# Fitting a helical minibinder to the mixed surface of PotA

A surface that mixes exposed hydrophobic side chains with charges of both signs poses a double problem. A binder has to shield the nonpolar patch from water while giving the neighboring charged groups suitable partners. Such a site was the target here, on the spermidine/putrescine import ATP-binding protein PotA from Bacillota.

Target sequence: MTYITEPKNAFVAKFIGESNIVNGIMLEDFVVEFAGGTFKCVDRGFNKMEEVDVVIRPEDLEIAPLEESLLKGTVTSVTFKGVHYEMMVKDGNIDWMVHSTIMKPIGTEIGMNVLPDNIHIMKKVIKK

Starting minibinder, 75 residues: YEFLYNRLRSEFRSGKTDLDDLVMRALAVYESIKADIQAANESSEDMQARIQELLYWLRKVSILLFAILKRIQAQ

All structures and binding outcomes described here were computed, and none was measured.

In the starting model, the binder's second and third helices lay across the target's Phe11, Val12 and Phe15, with charged target residues such as Lys8, Asp43, Arg57, Glu59 and Asp60 nearby. Each round altered the working design, meaning the best one so far, and was judged against it.

## Round 1: R13E

R13E, in the binder's first helix, left predicted affinity about the same. Neither arginine nor glutamate made a lasting contact with the target, which probably explains why even a charge reversal mattered so little. The starting sequence remained the working design.

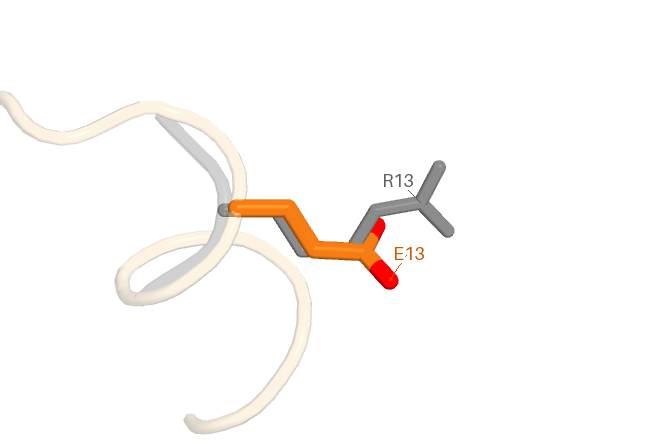
R13E, with the old side chain gray and the new one orange; target residues, blue in close-ups, are too distant to appear here. Throughout, dashed lines are the polar contacts of just the one model drawn; the text counts only contacts that most of the models share.

## Round 2: N41L+S62R

The pair N41L+S62R was predicted to bind more weakly and was dropped. In helix 2, Asn41 had hydrogen-bonded to the backbone of target Gly82 and rested against Val83, while Ser62 in helix 3 had grazed target Phe15 and Glu59. The variant could not be placed reliably on the target. A long arginine may have crowded the interface, but this round could not separate the two changes.

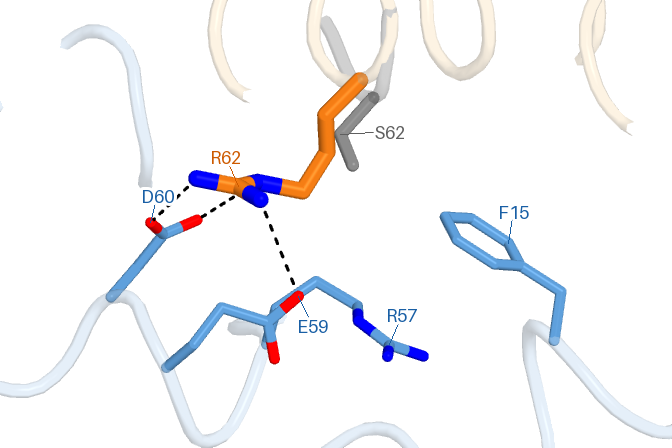
S62R with target Phe15, Arg57, Glu59 and Asp60.

## Round 3: N41F

With N41F, the design ranked about level, so Asn41 stayed. Phenylalanine gave up the hydrogen bond to the target's Gly82 backbone and instead lay against both Gly82 and Val83. Nonpolar contact with this loop may have roughly repaid the lost polar one.

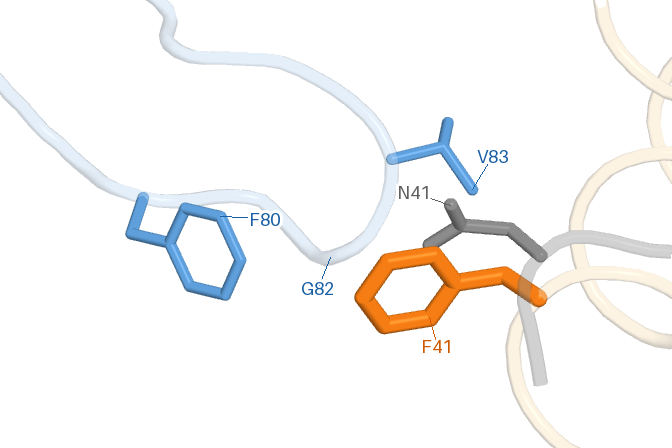
N41F beside target Phe80, Gly82 and Val83.

## Round 4: L27K+I63L

Combining L27K+I63L made no clear difference to predicted binding, and neither change was kept. Leu27 in helix 2 had covered target Phe11, Val12 and Phe15, whereas lysine reached only Phe11. In helix 3, leucine at position 63 skimmed target Asp117, Asn118 and His120, as isoleucine had. The binder's Tyr30 and Leu65 picked up contact with Phe11 as Met24 lost it, a rearrangement that may have cushioned the loss of Leu27.

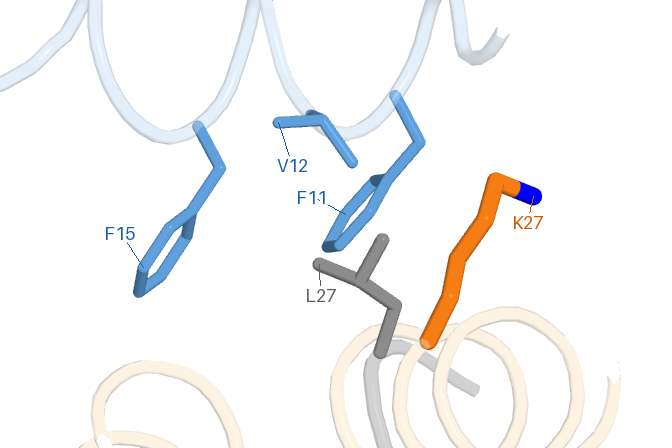
L27K with target Phe11, Val12 and Phe15.

## Round 5: R59H+L65V

R59H+L65V, both in helix 3, gave a better predicted binder and became the working design. The salt bridge from binder Arg59 to target Asp60 gave way to a hydrogen bond from histidine, and valine preserved leucine's contact with target Phe15. Elsewhere, binder Glu31 gained a salt bridge to target Lys14. The shorter side chains may have let the helices settle differently, although this round alone could credit neither change.

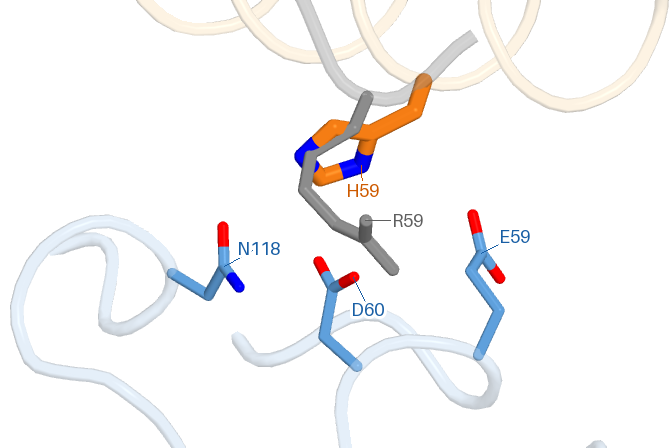
R59H near target Glu59, Asp60 and Asn118.

## Round 6: S62V

Predicted affinity fell sharply with S62V, and serine was retained. Ser62 had sat against target Phe15 in the working design, and the variant yielded no dependable binding geometry. Valine branches close to the backbone and lacks a hydroxyl, so the position may need a side chain that is small, polar or both. That reading also fits the earlier variant containing Arg62.

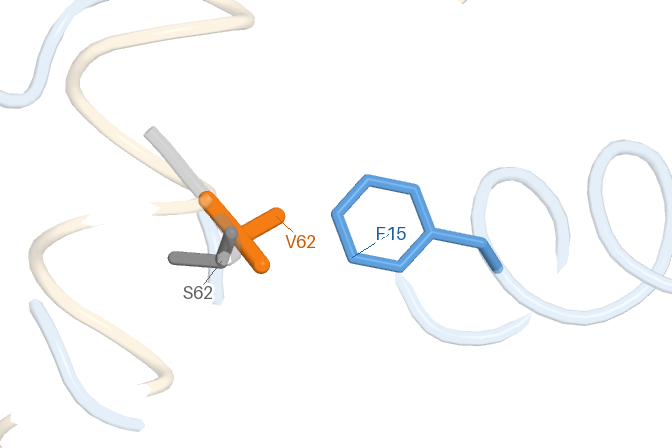
S62V beside target Phe15, with the variant superimposed on the earlier design's pose.

## Round 7: L58K

The L58K variant was predicted to bind far more tightly, and the change was carried forward. Leu58 in helix 3 had had no consistent partner on the target, but lysine formed a salt bridge with target Glu59. Binder Leu69 also gained contact with target Tyr3. The likely lesson is that an idle position beside an interface can contribute once it has the reach and charge to meet a nearby carboxylate.

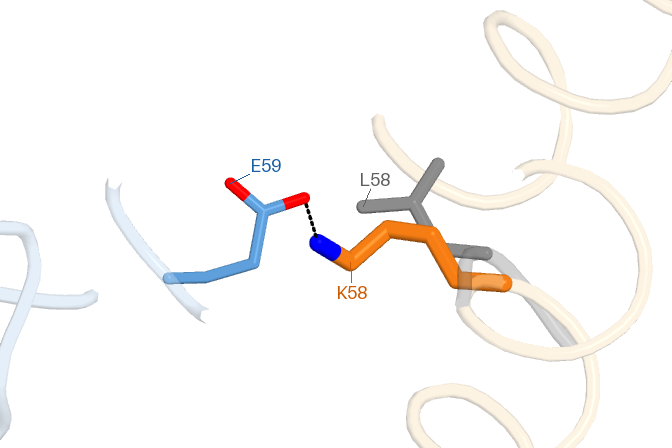
L58K and target Glu59.

## Round 8: F66W

F66W ranked far lower and was set aside. Phe66 in helix 3 had nestled among target Phe15, Val55, Arg57, His120 and Met122, and tryptophan lost the contacts with Arg57 and His120. Binder Tyr30 also traded its hydrogen bonds to target Arg57 and Glu59 for one to Glu18. Binder Val23 left target Val12, while His59 gained a hydrogen bond to target Arg57. The larger ring apparently fitted poorly enough to disturb both contacting helices.

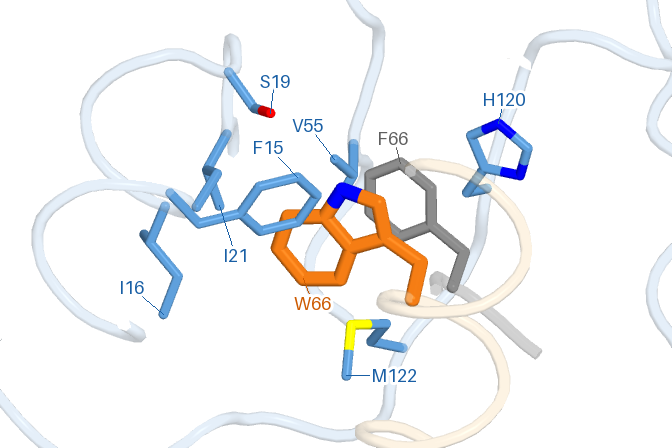
F66W among target residues including Phe15, Val55, His120 and Met122.

## Round 9: Y30K

Y30K, in helix 2, was predicted to destabilize the complex, so tyrosine remained. Its ring had leaned on target Phe15 while its hydroxyl bonded to Arg57 and Glu59. Lysine still touched Phe15 but brought a positive charge close to Arg57, and the salt bridge between binder Lys58 and target Glu59 disappeared. Repulsion and the loss of that pairing plausibly both contributed.

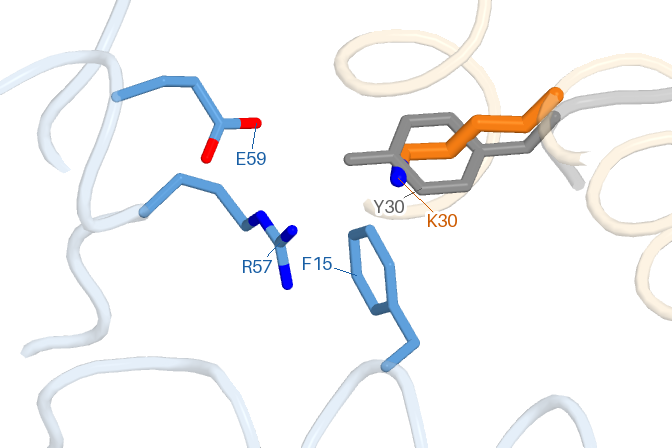
Y30K with target Phe15, Arg57 and Glu59.

## Round 10: H59R

Restoring the original residue with H59R produced a much poorer predicted binder, and histidine stayed. In the working design, His59 had been hydrogen-bonded to target Asn118, whereas arginine remade the salt bridge with target Asp60. This round isolated position 59 and showed that histidine was preferred, at least alongside Lys58 and Val65. A salt bridge need not be a net gain, perhaps because a long, charged side chain is costly to immobilize and strip of water.

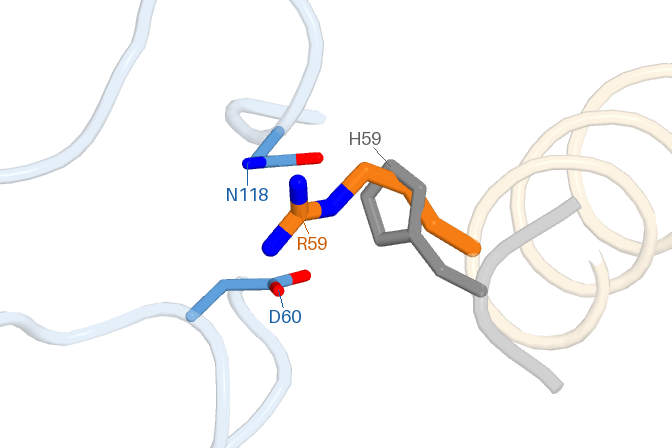
H59R with target Asp60 and Asn118.

## Round 11: F66A

After F66A, predicted affinity dropped steeply, and the change was discarded. Alanine removed the ring that had joined target Phe15 to Val55, Arg57, His120 and Met122, and no trustworthy arrangement of the complex emerged. Together with the tryptophan result, this suggested a pocket that needs filling but has little room to spare.

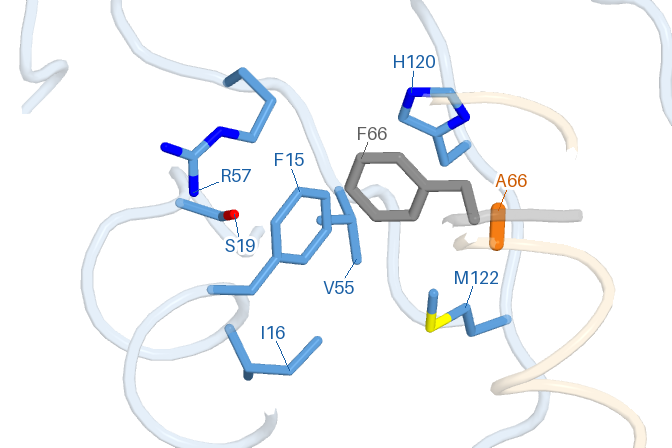
F66A with surrounding target residues including Phe15, Val55, Arg57, His120 and Met122.

## Round 12: I63D

I63D was predicted to stabilize the complex and joined the working design. Isoleucine had only brushed target Asp117, Asn118 and His120, whereas aspartate formed a salt bridge with target Arg57, the probable source of the gain.

Contacts along helix 2 shifted too. Binder Asp20 and Val23 settled against target Lys8, Val23 left target Val12, and Tyr30 switched its hydrogen bonding from target Arg57 and Glu59 to Glu18. The same tyrosine switch had accompanied F66W, so by itself it was a poor guide to outcome.

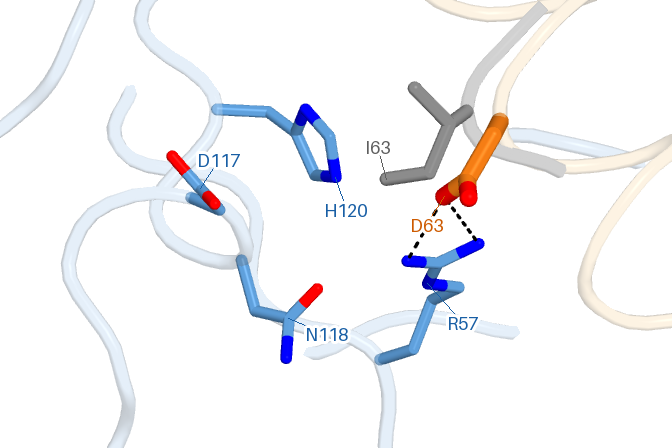
I63D near target Arg57, Asp117, Asn118 and His120.

## Round 13: D63Q

With D63Q, the design ranked lower, and Asp63 was kept. Glutamine replaced the salt bridge to target Arg57 with hydrogen bonds to His120 and the Asp117 backbone. Binder Tyr30 returned from target Glu18 to Arg57, and Ile37 met target Val83, while Val23 and Met24 lost their respective contacts with target Lys8 and Phe11. Since aspartate outranked both a nonpolar and a neutral polar residue, its charge seemed to be what counted.

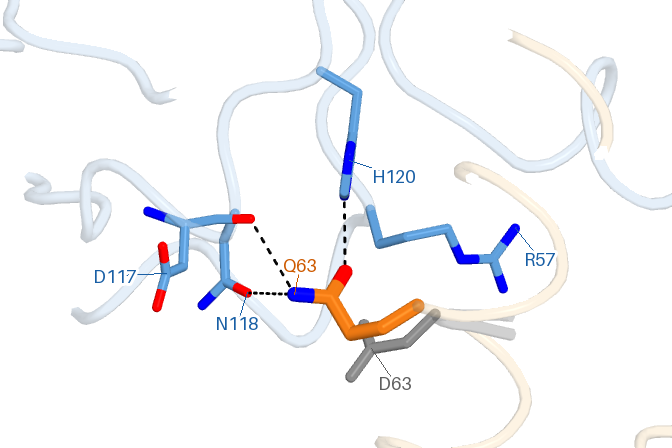
D63Q with target Arg57, Asp117, Asn118 and His120.

## Round 14: M24Q

Predicted binding held roughly steady with M24Q, which was not adopted. Met24 in helix 2 had touched target Pro7, Lys8 and Phe11. Glutamine kept only Lys8 and added a hydrogen bond to its backbone, while binder Asp20 and Val23 no longer pressed against that lysine. The new bond may have offset the reduced packing.

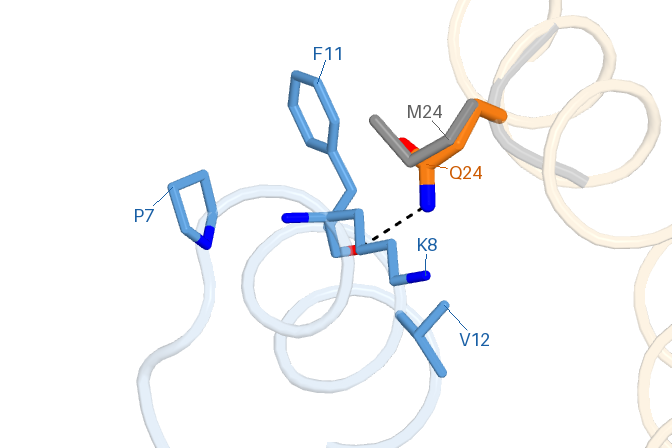
M24Q beside target Pro7, Lys8, Phe11 and Val12.

## Round 15: Q73V

Q73V, near the end of helix 3, was predicted to bind more weakly, so glutamine stayed. Gln73 had lain along target Met122 and Lys123 and hydrogen-bonded to the Lys123 backbone. Valine, shorter and nonpolar, retained only the packing with Lys123. Target Met122 also lost contact with binder Phe66 and met Lys70 instead, suggesting that glutamine had helped seat this end of the helix.

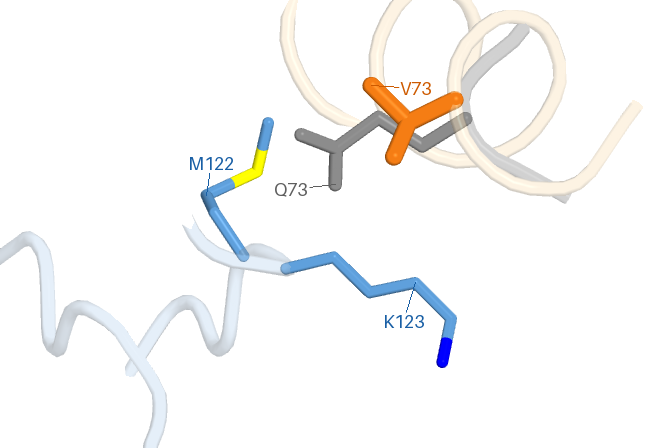
Q73V with target Met122 and Lys123.

## Round 16: H59S

H59S lowered predicted affinity and was not carried forward. By this stage, binder His59 hydrogen-bonded to target Arg57 and Asp60 and rested against Arg57 and Glu59. Serine preserved the backbone and side-chain bonds to Arg57 but lost the rest. With arginine also disfavored, histidine appeared to offer a useful middle size, combining polar atoms with a flat surface for packing.

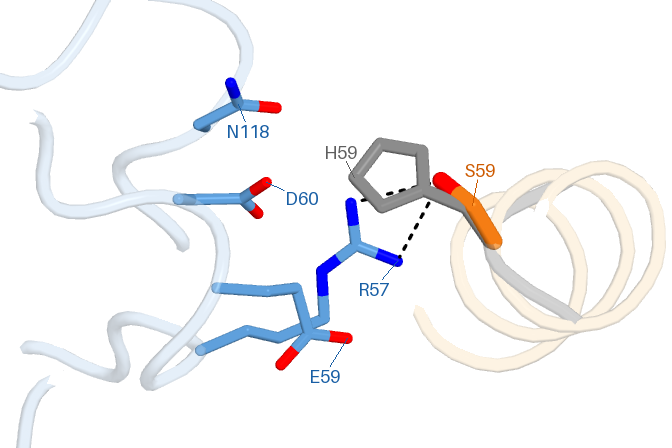
H59S among target Arg57, Glu59, Asp60 and Asn118.

## Round 17: N41D

The N41D variant ranked about the same, leaving the working design unchanged. Aspartate lay against target Gly82 and Val83 as the similarly shaped asparagine had, and binder Ile37 gained contact with Val83. As with N41F, this loop seemed fairly indifferent to the chemistry facing it.

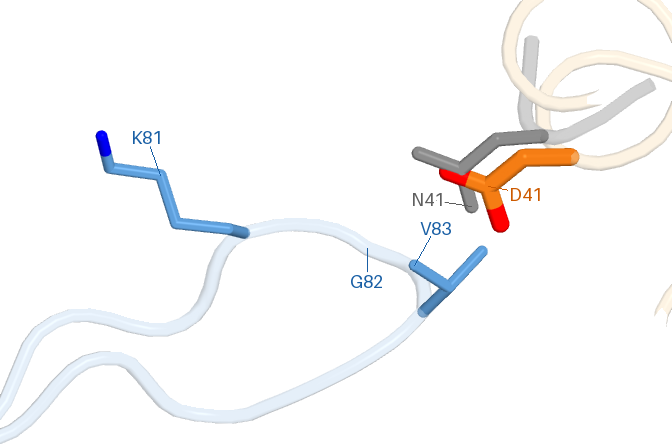
N41D beside target Lys81, Gly82 and Val83.

## Round 18: I72W

I72W had little effect on predicted affinity, and isoleucine was retained. Ile72 in helix 3 had made no persistent target contact, and tryptophan only just reached target Lys8, although binder Leu69 gained contact with target Ile16. The added bulk probably buried too little surface to matter.

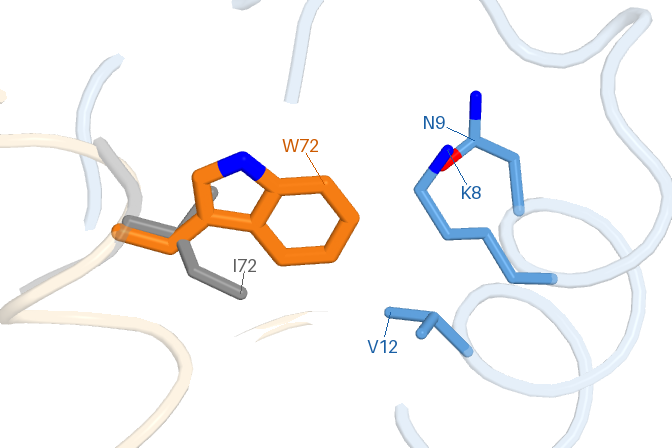
I72W near target Lys8, Asn9 and Val12.

## The resulting design: L58K+R59H+I63D+L65V

The best design overall was the one established in round 12, and it ranked far higher than the start. All four of its changes lay in helix 3, and its interface was modelled with confidence.

Final sequence: YEFLYNRLRSEFRSGKTDLDDLVMRALAVYESIKADIQAANESSEDMQARIQELLYWKHKVSDLVFAILKRIQAQ

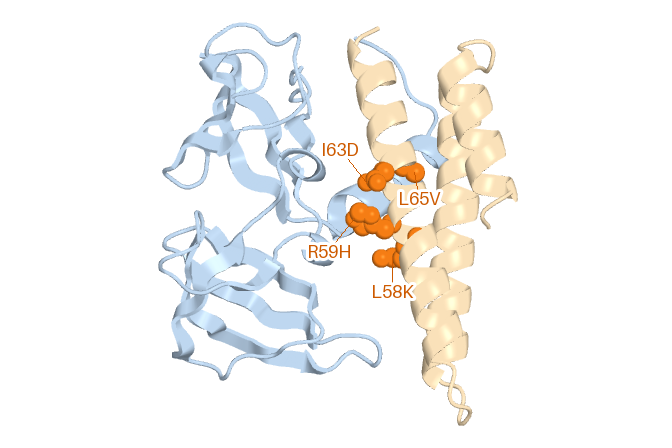
The whole final complex, with the target pale blue, the binder pale orange and the side chains that differ from the start as orange spheres.

## What this target wants from a binder

The predictions favored a closely fitted hydrophobic center. Binder Leu27, Tyr30, Val65, Phe66 and Leu69 gathered around target Phe15, and position 66 strongly preferred phenylalanine to either alanine or tryptophan. Small, polar Ser62 suited the space beside target Phe15 and Arg57. Val65 was never tested alone, so its own contribution remained unknown.

Around that center, the predictions favored matched polar partners: lysine at binder position 58 for target Glu59, aspartate at 63 for target Arg57, histidine at 59 for target Arg57 and Asp60, and glutamine at 73 for the target's Lys123 backbone. Binder positions 13, 24, 41 and 72 tolerated the single changes tried without clear benefit.

The choices to avoid, by these predictions, were resizing Phe66, adding bulk at 62, placing arginine or serine at 59, removing the charge at 63, putting valine at 73, and replacing Tyr30 with a positive side chain next to the target's Arg57.